# Tuning a minibinder against Streptococcus equi sortase

Target sortase: MSTPRNPNFYLRKNFYKEKSLSGTPFIGEGLSPNAKSFIVYAHNMKNGSMFGTLEEYENEEYRNDHRYVYFTTTDEERVYEVVAAFRVMLDGLSFGYYNYCGDWTKEEFNRYFERVFDLSVYDKKEPVSYDNQIMTLSTCSSFIEKERFVVVTKRVR

Starting 67-residue minibinder: MYEFALIKMEDGNGNDVYLPVLYEDGVMLYALAGTNSEQLLDQIDRLPISDEWREEAKRFVREAFAQ

A model of the two together, with the target as the first chain:
Amino acid sequence: MSTPRNPNFYLRKNFYKEKSLSGTPFIGEGLSPNAKSFIVYAHNMKNGSMFGTLEEYENEEYRNDHRYVYFTTTDEERVYEVVAAFRVMLDGLSFGYYNYCGDWTKEEFNRYFERVFDLSVYDKKEPVSYDNQIMTLSTCSSFIEKERFVVVTKRVR
Amino acid sequence: MYEFALIKMEDGNGNDVYLPVLYEDGVMLYALAGTNSEQLLDQIDRLPISDEWREEAKRFVREAFAQ
Repeated sequence: MSTPRNPNFYLRKNFYKEKSLSGTPFIGEGLSPNAKSFIVYAHNMKNGSMFGTLEEYENEEYRNDHRYVYFTTTDEERVYEVVAAFRVMLDGLSFGYYNYCGDWTKEEFNRYFERVFDLSVYDKKEPVSYDNQIMTLSTCSSFIEKERFVVVTKRVR
Repeated sequence: MYEFALIKMEDGNGNDVYLPVLYEDGVMLYALAGTNSEQLLDQIDRLPISDEWREEAKRFVREAFAQ
């Protein structure tokens, strides 16, 4: 019986490579895109327009019109469908979405989506399955901002 | 081992936005964002990474935009 102990263990390795811009530990960053669940943080390095793109998903009609996010490597092209979007405070009291990554168990998957759909701004609840690989896109905070906008996607291709 | 991915989505005006993601040993270390290869290559030049990694990342971006 040699199951991985804690998916969050891999987050500590990523911490050593990051310039600690905020000075706080960063959880969920950089887990393998081959894990059952992984998170991509979209840094607002220059106040670029990119962060406005992610926050557009707060509008459900926008999600319906821009449903797919493409993920391409040297070996494959993946298609992810947006299923939820929400805002959350990174204050230690709110939903710790960043803890839900790696080769998670079905129990962790169920807890994640219970909270995700409770917080989602969408009226329609898109179906998800434990068999779907999940890619979560998150804004990263500036040094003083604690709010995150989070877009959850499921792999469909 | 160095791995790369390109995320593509649209902005609110219907223009493509690209996020190259750079991985080392399965861990995401950098995510970039831009609307064209020139912006992305400039960002790669600013990363605190080895020359070898930088050249591989730039090649990945150039190939992704070569269509």

The binder's first strand began paired with the target strand carrying Y70 and T72. Binder side chains also met a largely hydrophobic surface including target V40, M50, L54 and F71. All structures and binding changes here came from computational prediction, not from experiment.

Each mutant was built on and compared with the incumbent, the best design up to that point. Changed positions are always the binder's.

## Mutant 1

Changing I to T at position 7, K to R at 8 and D to W at 11 gave a large predicted loss. No reliable pose emerged. Binder I7 had packed against target V40 and F71, so a smaller, polar threonine may have suited that spot poorly, though the change was not isolated.

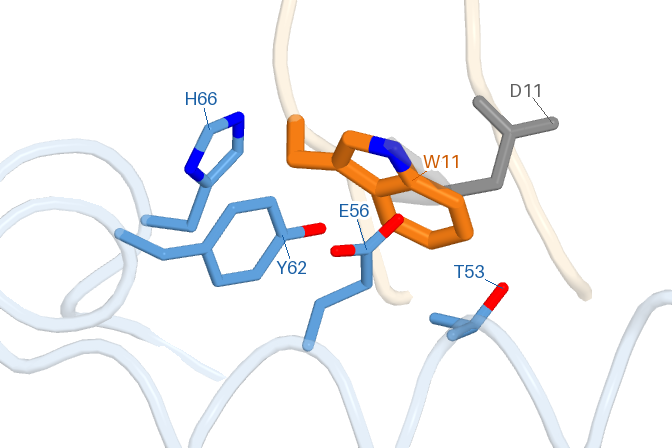
D to W at 11, overlaid on the earlier pose near target T53, E56, Y62 and H66, with the old side chain gray, the new orange and target residues blue. In every panel, a dashed line is a polar contact in that particular model; only those that persist from model to model count as bonds in the text.

## Mutant 2

With D to M at position 11 and M to N at 28, computed binding went down. The pose moved, and binder M11 reached target T53 and H66, but backbone hydrogen bonds to target Y62 were lost. Binder N28 gave up methionine's packing on target V40 and Y41, plausibly being too short and polar.

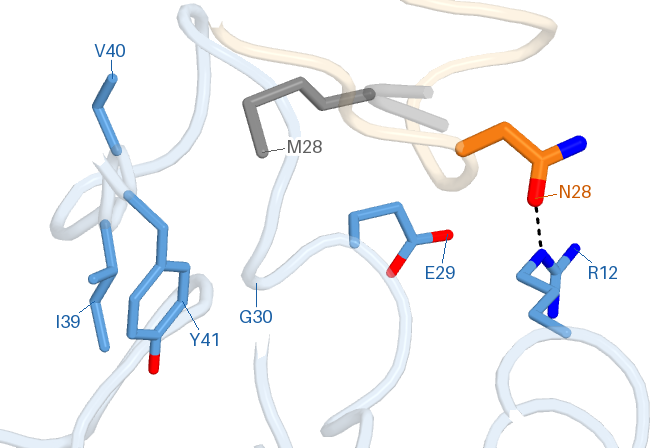
M to N at 28, with target V40 and Y41.

## Mutant 3

K to L at position 8 plus V to I at 17 was expected to hurt. Binder L8 kept the backbone bond and packing with target Y70, and binder I17 still met target M50. The pose shifted, but these contacts leave the loss unexplained.

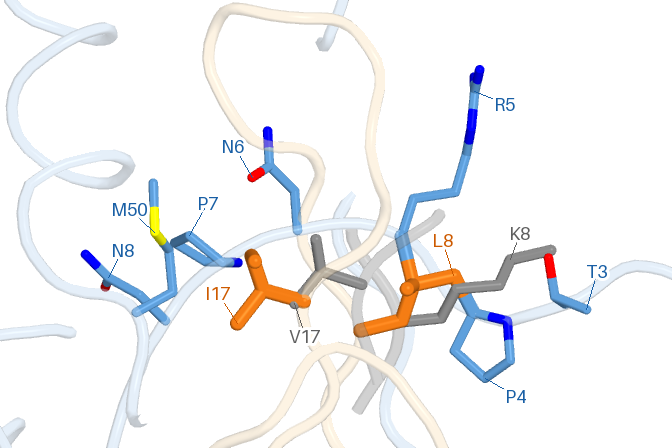
K to L at 8 and V to I at 17, with target residues including P7, N8 and M50.

## Mutant 4

For E to T at position 10 and Y to D at 23, the predicted effect was strongly negative, with no dependable pose. Binder E10 had hydrogen-bonded to target Y62 and H66, while binder Y23 lay against target P33. Shorter side chains may have weakened either contact.

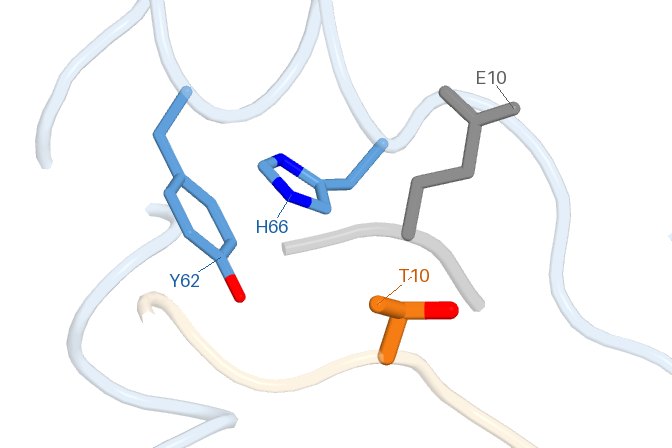
E to T at 10, with target Y62 and H66.

## Mutant 5

The mutant with A to T at position 5, G to R at 12 and F to T at 60 was predicted to bind more weakly. In a shifted pose, binder T5 added target T73, and binder R12 formed a salt bridge with target E56. Binder T60, however, only grazed target T74, where phenylalanine had packed. Losing that ring may have outweighed the additions.

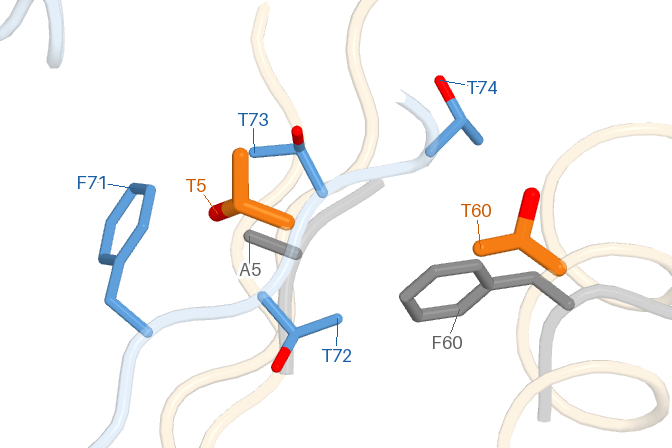
A to T at 5 and F to T at 60, with target F71 through T74.

## Mutant 6

A to P at position 33 and Q to N at 43 produced a predicted gain. Binder P33 kept alanine's contact with target M50 and added M45; proline's nonpolar ring plausibly suited the two methionines. Binder N43 only brushed target M45. The pose also shifted, and binder Q39 hydrogen-bonded to the target N47 backbone. Both changes were carried forward.

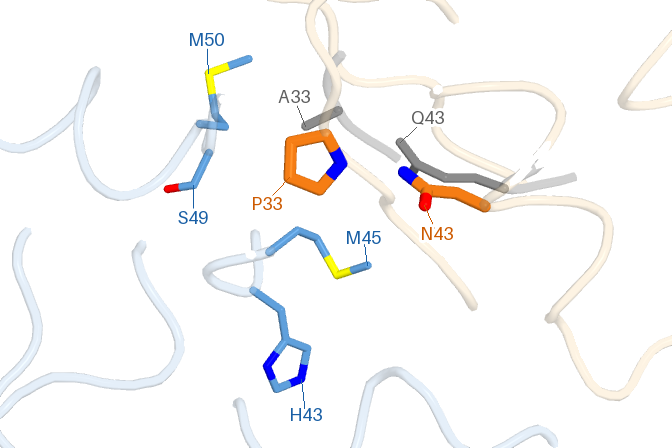
A to P at 33 and Q to N at 43, with target H43, M45 and M50.

## Mutant 7

Computed binding fell with V to T at position 27 and Y to F at 30. Binder V27 had packed on target I27, a contact that threonine, similar in shape but polar, did not hold. Binder F30 hardly reached target F15, and the shifted pose separated binder P33 from target M45.

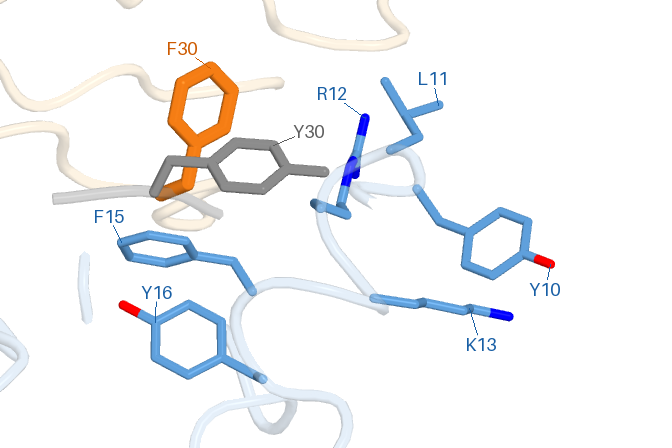
Y to F at 30, with target R12, F15 and Y16.

## Mutant 8

Y to I at position 23 with F to Y at 60 had a negative predicted effect. Binder I23 retained little of tyrosine's contact with target P33. Binder Y60 traded packing on target T73 and T74 for a hydrogen bond to the T72 backbone. The original rings may have fitted better.

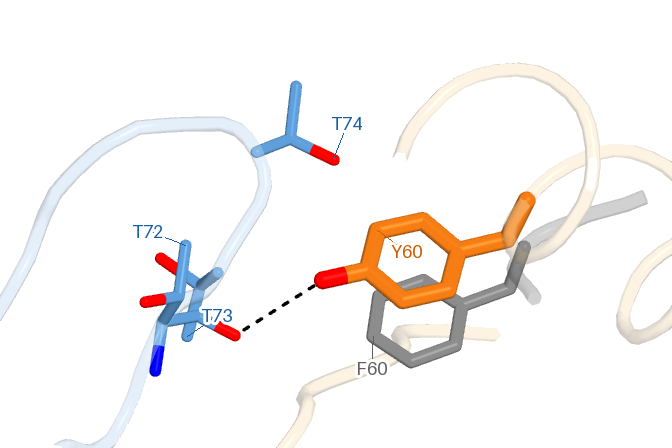
F to Y at 60, with target T72, T73 and T74.

## Mutant 9

L to F at position 6 and A to S at 31 were expected to hurt considerably. Binder F6 kept the backbone bond with target T72, and binder S31, like alanine, skimmed target Y41 and H43. Binder Q39 lost its bond to target N47, but the contacts hardly account for so large a drop.

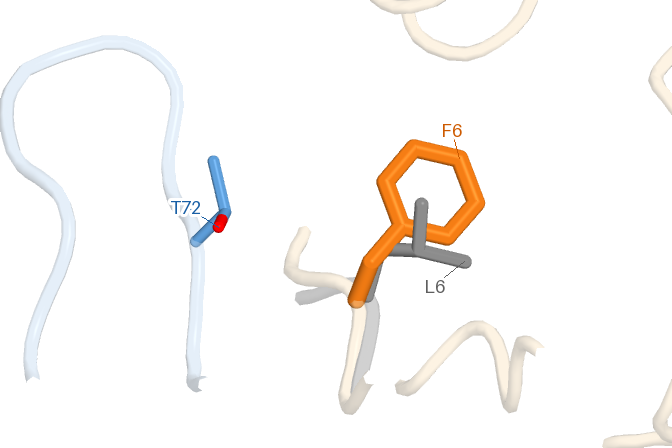
L to F at 6, with target T72.

## Mutant 10

A large predicted loss followed L to K at position 29, Y to F at 30 and N to D at 43. Binder K29 and F30 made only glancing contacts around target E18, and binder D43 made no lasting ones. Elsewhere, binder Q39 let go of target N47 and binder P33 left target M50, perhaps loosening the hydrophobic fit.

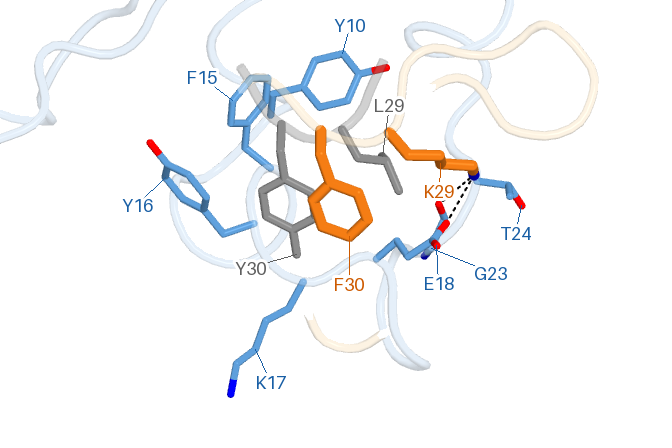
L to K at 29 and Y to F at 30, with target F15, K17 and E18.

## Mutant 11

With K to E at position 8, L to Y at 29 and G to L at 34, computed binding dropped sharply. No trustworthy pose remained to show why. Reversing the charge beside target Y70 or crowding target G48 with leucine could have contributed.

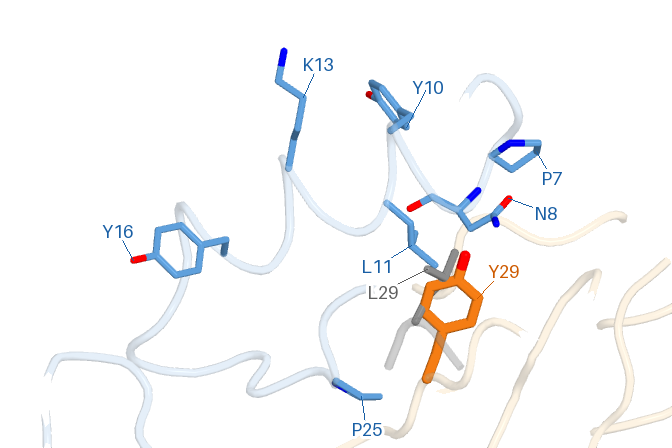
L to Y at 29, with target N8, L11 and Y16.

## Mutant 12

G to Q at position 34 and T to H at 35 gave a design predicted to bind much more weakly. Both larger residues lost the originals' faint contact with target G48, and binder Q39 lost its bond to target N47. Together with mutant 11, this suggested that position 34 might need glycine's small size or flexibility.

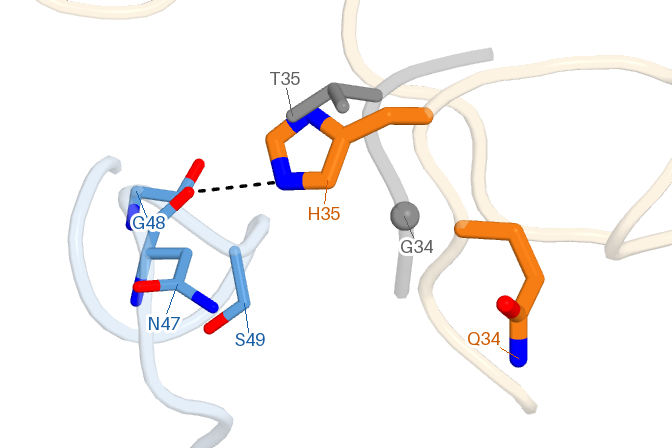
G to Q at 34 and T to H at 35, with target N47, G48 and S49.

## Mutant 13

The predicted effect of L to K at position 6, K to R at 8 and T to V at 35 was heavily negative. The model found no convincing placement. Binder positions 6 and 8 had paired with target T72 and Y70, so the strand may have been disturbed, but no single change could be blamed.

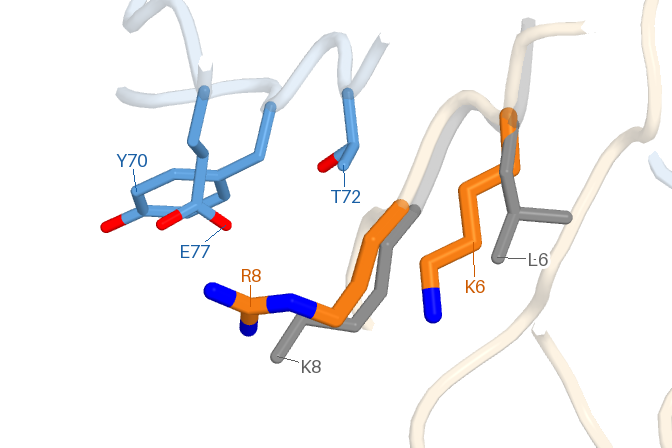
L to K at 6 and K to R at 8, with target Y70, T72 and E77.

## Mutant 14

K to R at position 8 and G to P at 12 raised computed binding. Binder R8 kept lysine's contacts with target Y70, while binder P12 replaced a backbone bond to target Y62 with packing on E56 and Y62, possibly also stiffening the loop. Binder D11 and Q39 lost their hydrogen bonds to the target, so neither bond appeared essential. Both changes were kept, which suggested that arginine alone had not sunk mutants 1 and 13.

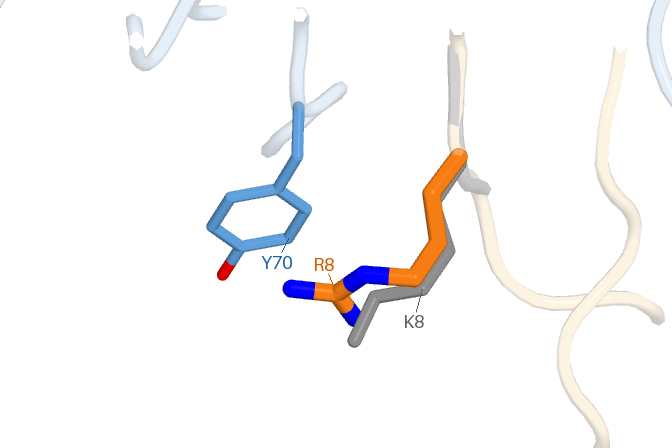
K to R at 8, with target Y70.

## Mutant 15

P to V at position 20, L to Q at 29 and Q to E at 39 were expected to help. Binder Q29 packed against target R12, where the incumbent's leucine had no stable partner; a polar side chain may have suited that charged neighbor. Binder V20 and E39 made no persistent target contacts, but the pose moved and credit could not be divided. All three entered the incumbent.

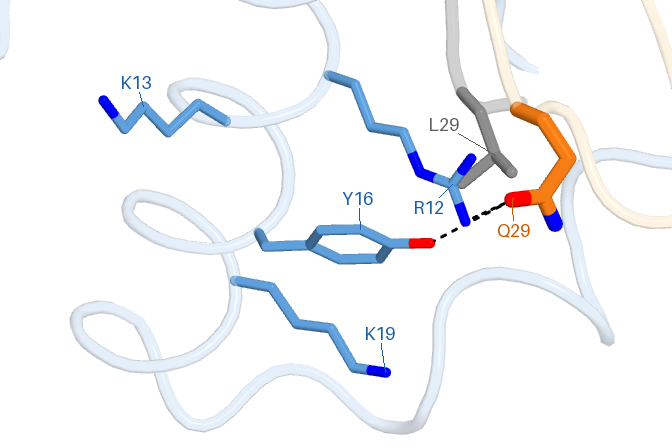
L to Q at 29, with target R12, K13 and Y16.

## Mutant 16

M to F at position 9 and R to P at 46 left computed binding essentially unchanged. In an altered pose, binder F9 kept target L54 and V69 and exchanged M50 and Y57 for T53, apparently an even trade. Position 46 stayed clear of the target. The incumbent was retained.

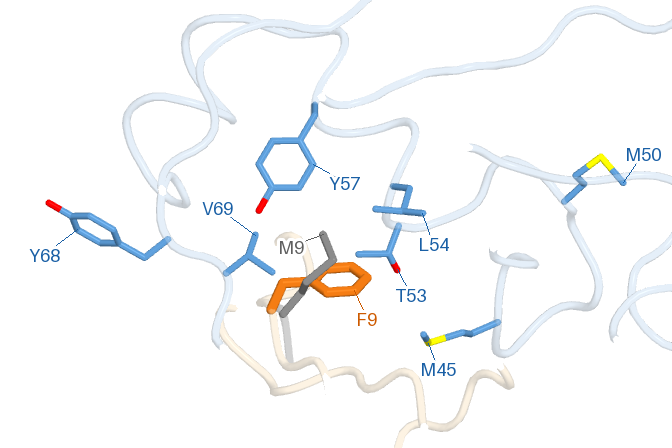
M to F at 9, with target M50, T53, L54, Y57 and V69.

## The final design

Mutant 15 was the overall best, with a confidently modelled interface and a large predicted gain over the start. It carried binder R8, P12, V20, Q29, P33, E39 and N43.

Final sequence: MYEFALIRMEDPNGNDVYLVVLYEDGVMQYALPGTNSEELLDNIDRLPISDEWREEAKRFVREAFAQ

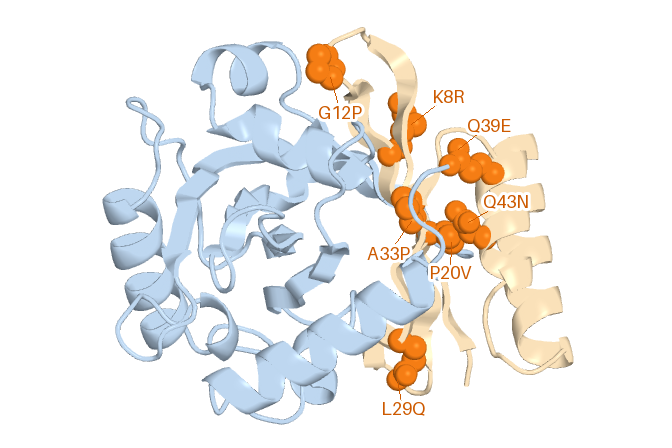
The final complex, target pale blue and binder pale orange, with side chains differing from the start as orange spheres.

## What this target wants

The predictions favored backbone pairing of binder positions 6 and 8 with target T72 and Y70, with leucine at 6 and lysine or arginine at 8. They favored nonpolar side chains at binder 5, 7, 9, 17, 19 and 28, covering target V40, M50, L54 and F71; position 9 accepted methionine or phenylalanine.

Around that core, the preferred design placed binder E10 against target H66, P12 against Y62, Y23 against P33, V27 against F26, Q29 against R12 and F60 against T73. Proline at binder 33 arrived with a predicted gain, although it was not among the final contacts.

The predictions disfavored polar replacements at binder 7, 27 and 28, smaller residues at 10, 23 and 60, and bulk at 34. Since every mutant combined changes, these position-by-position preferences remain inferences.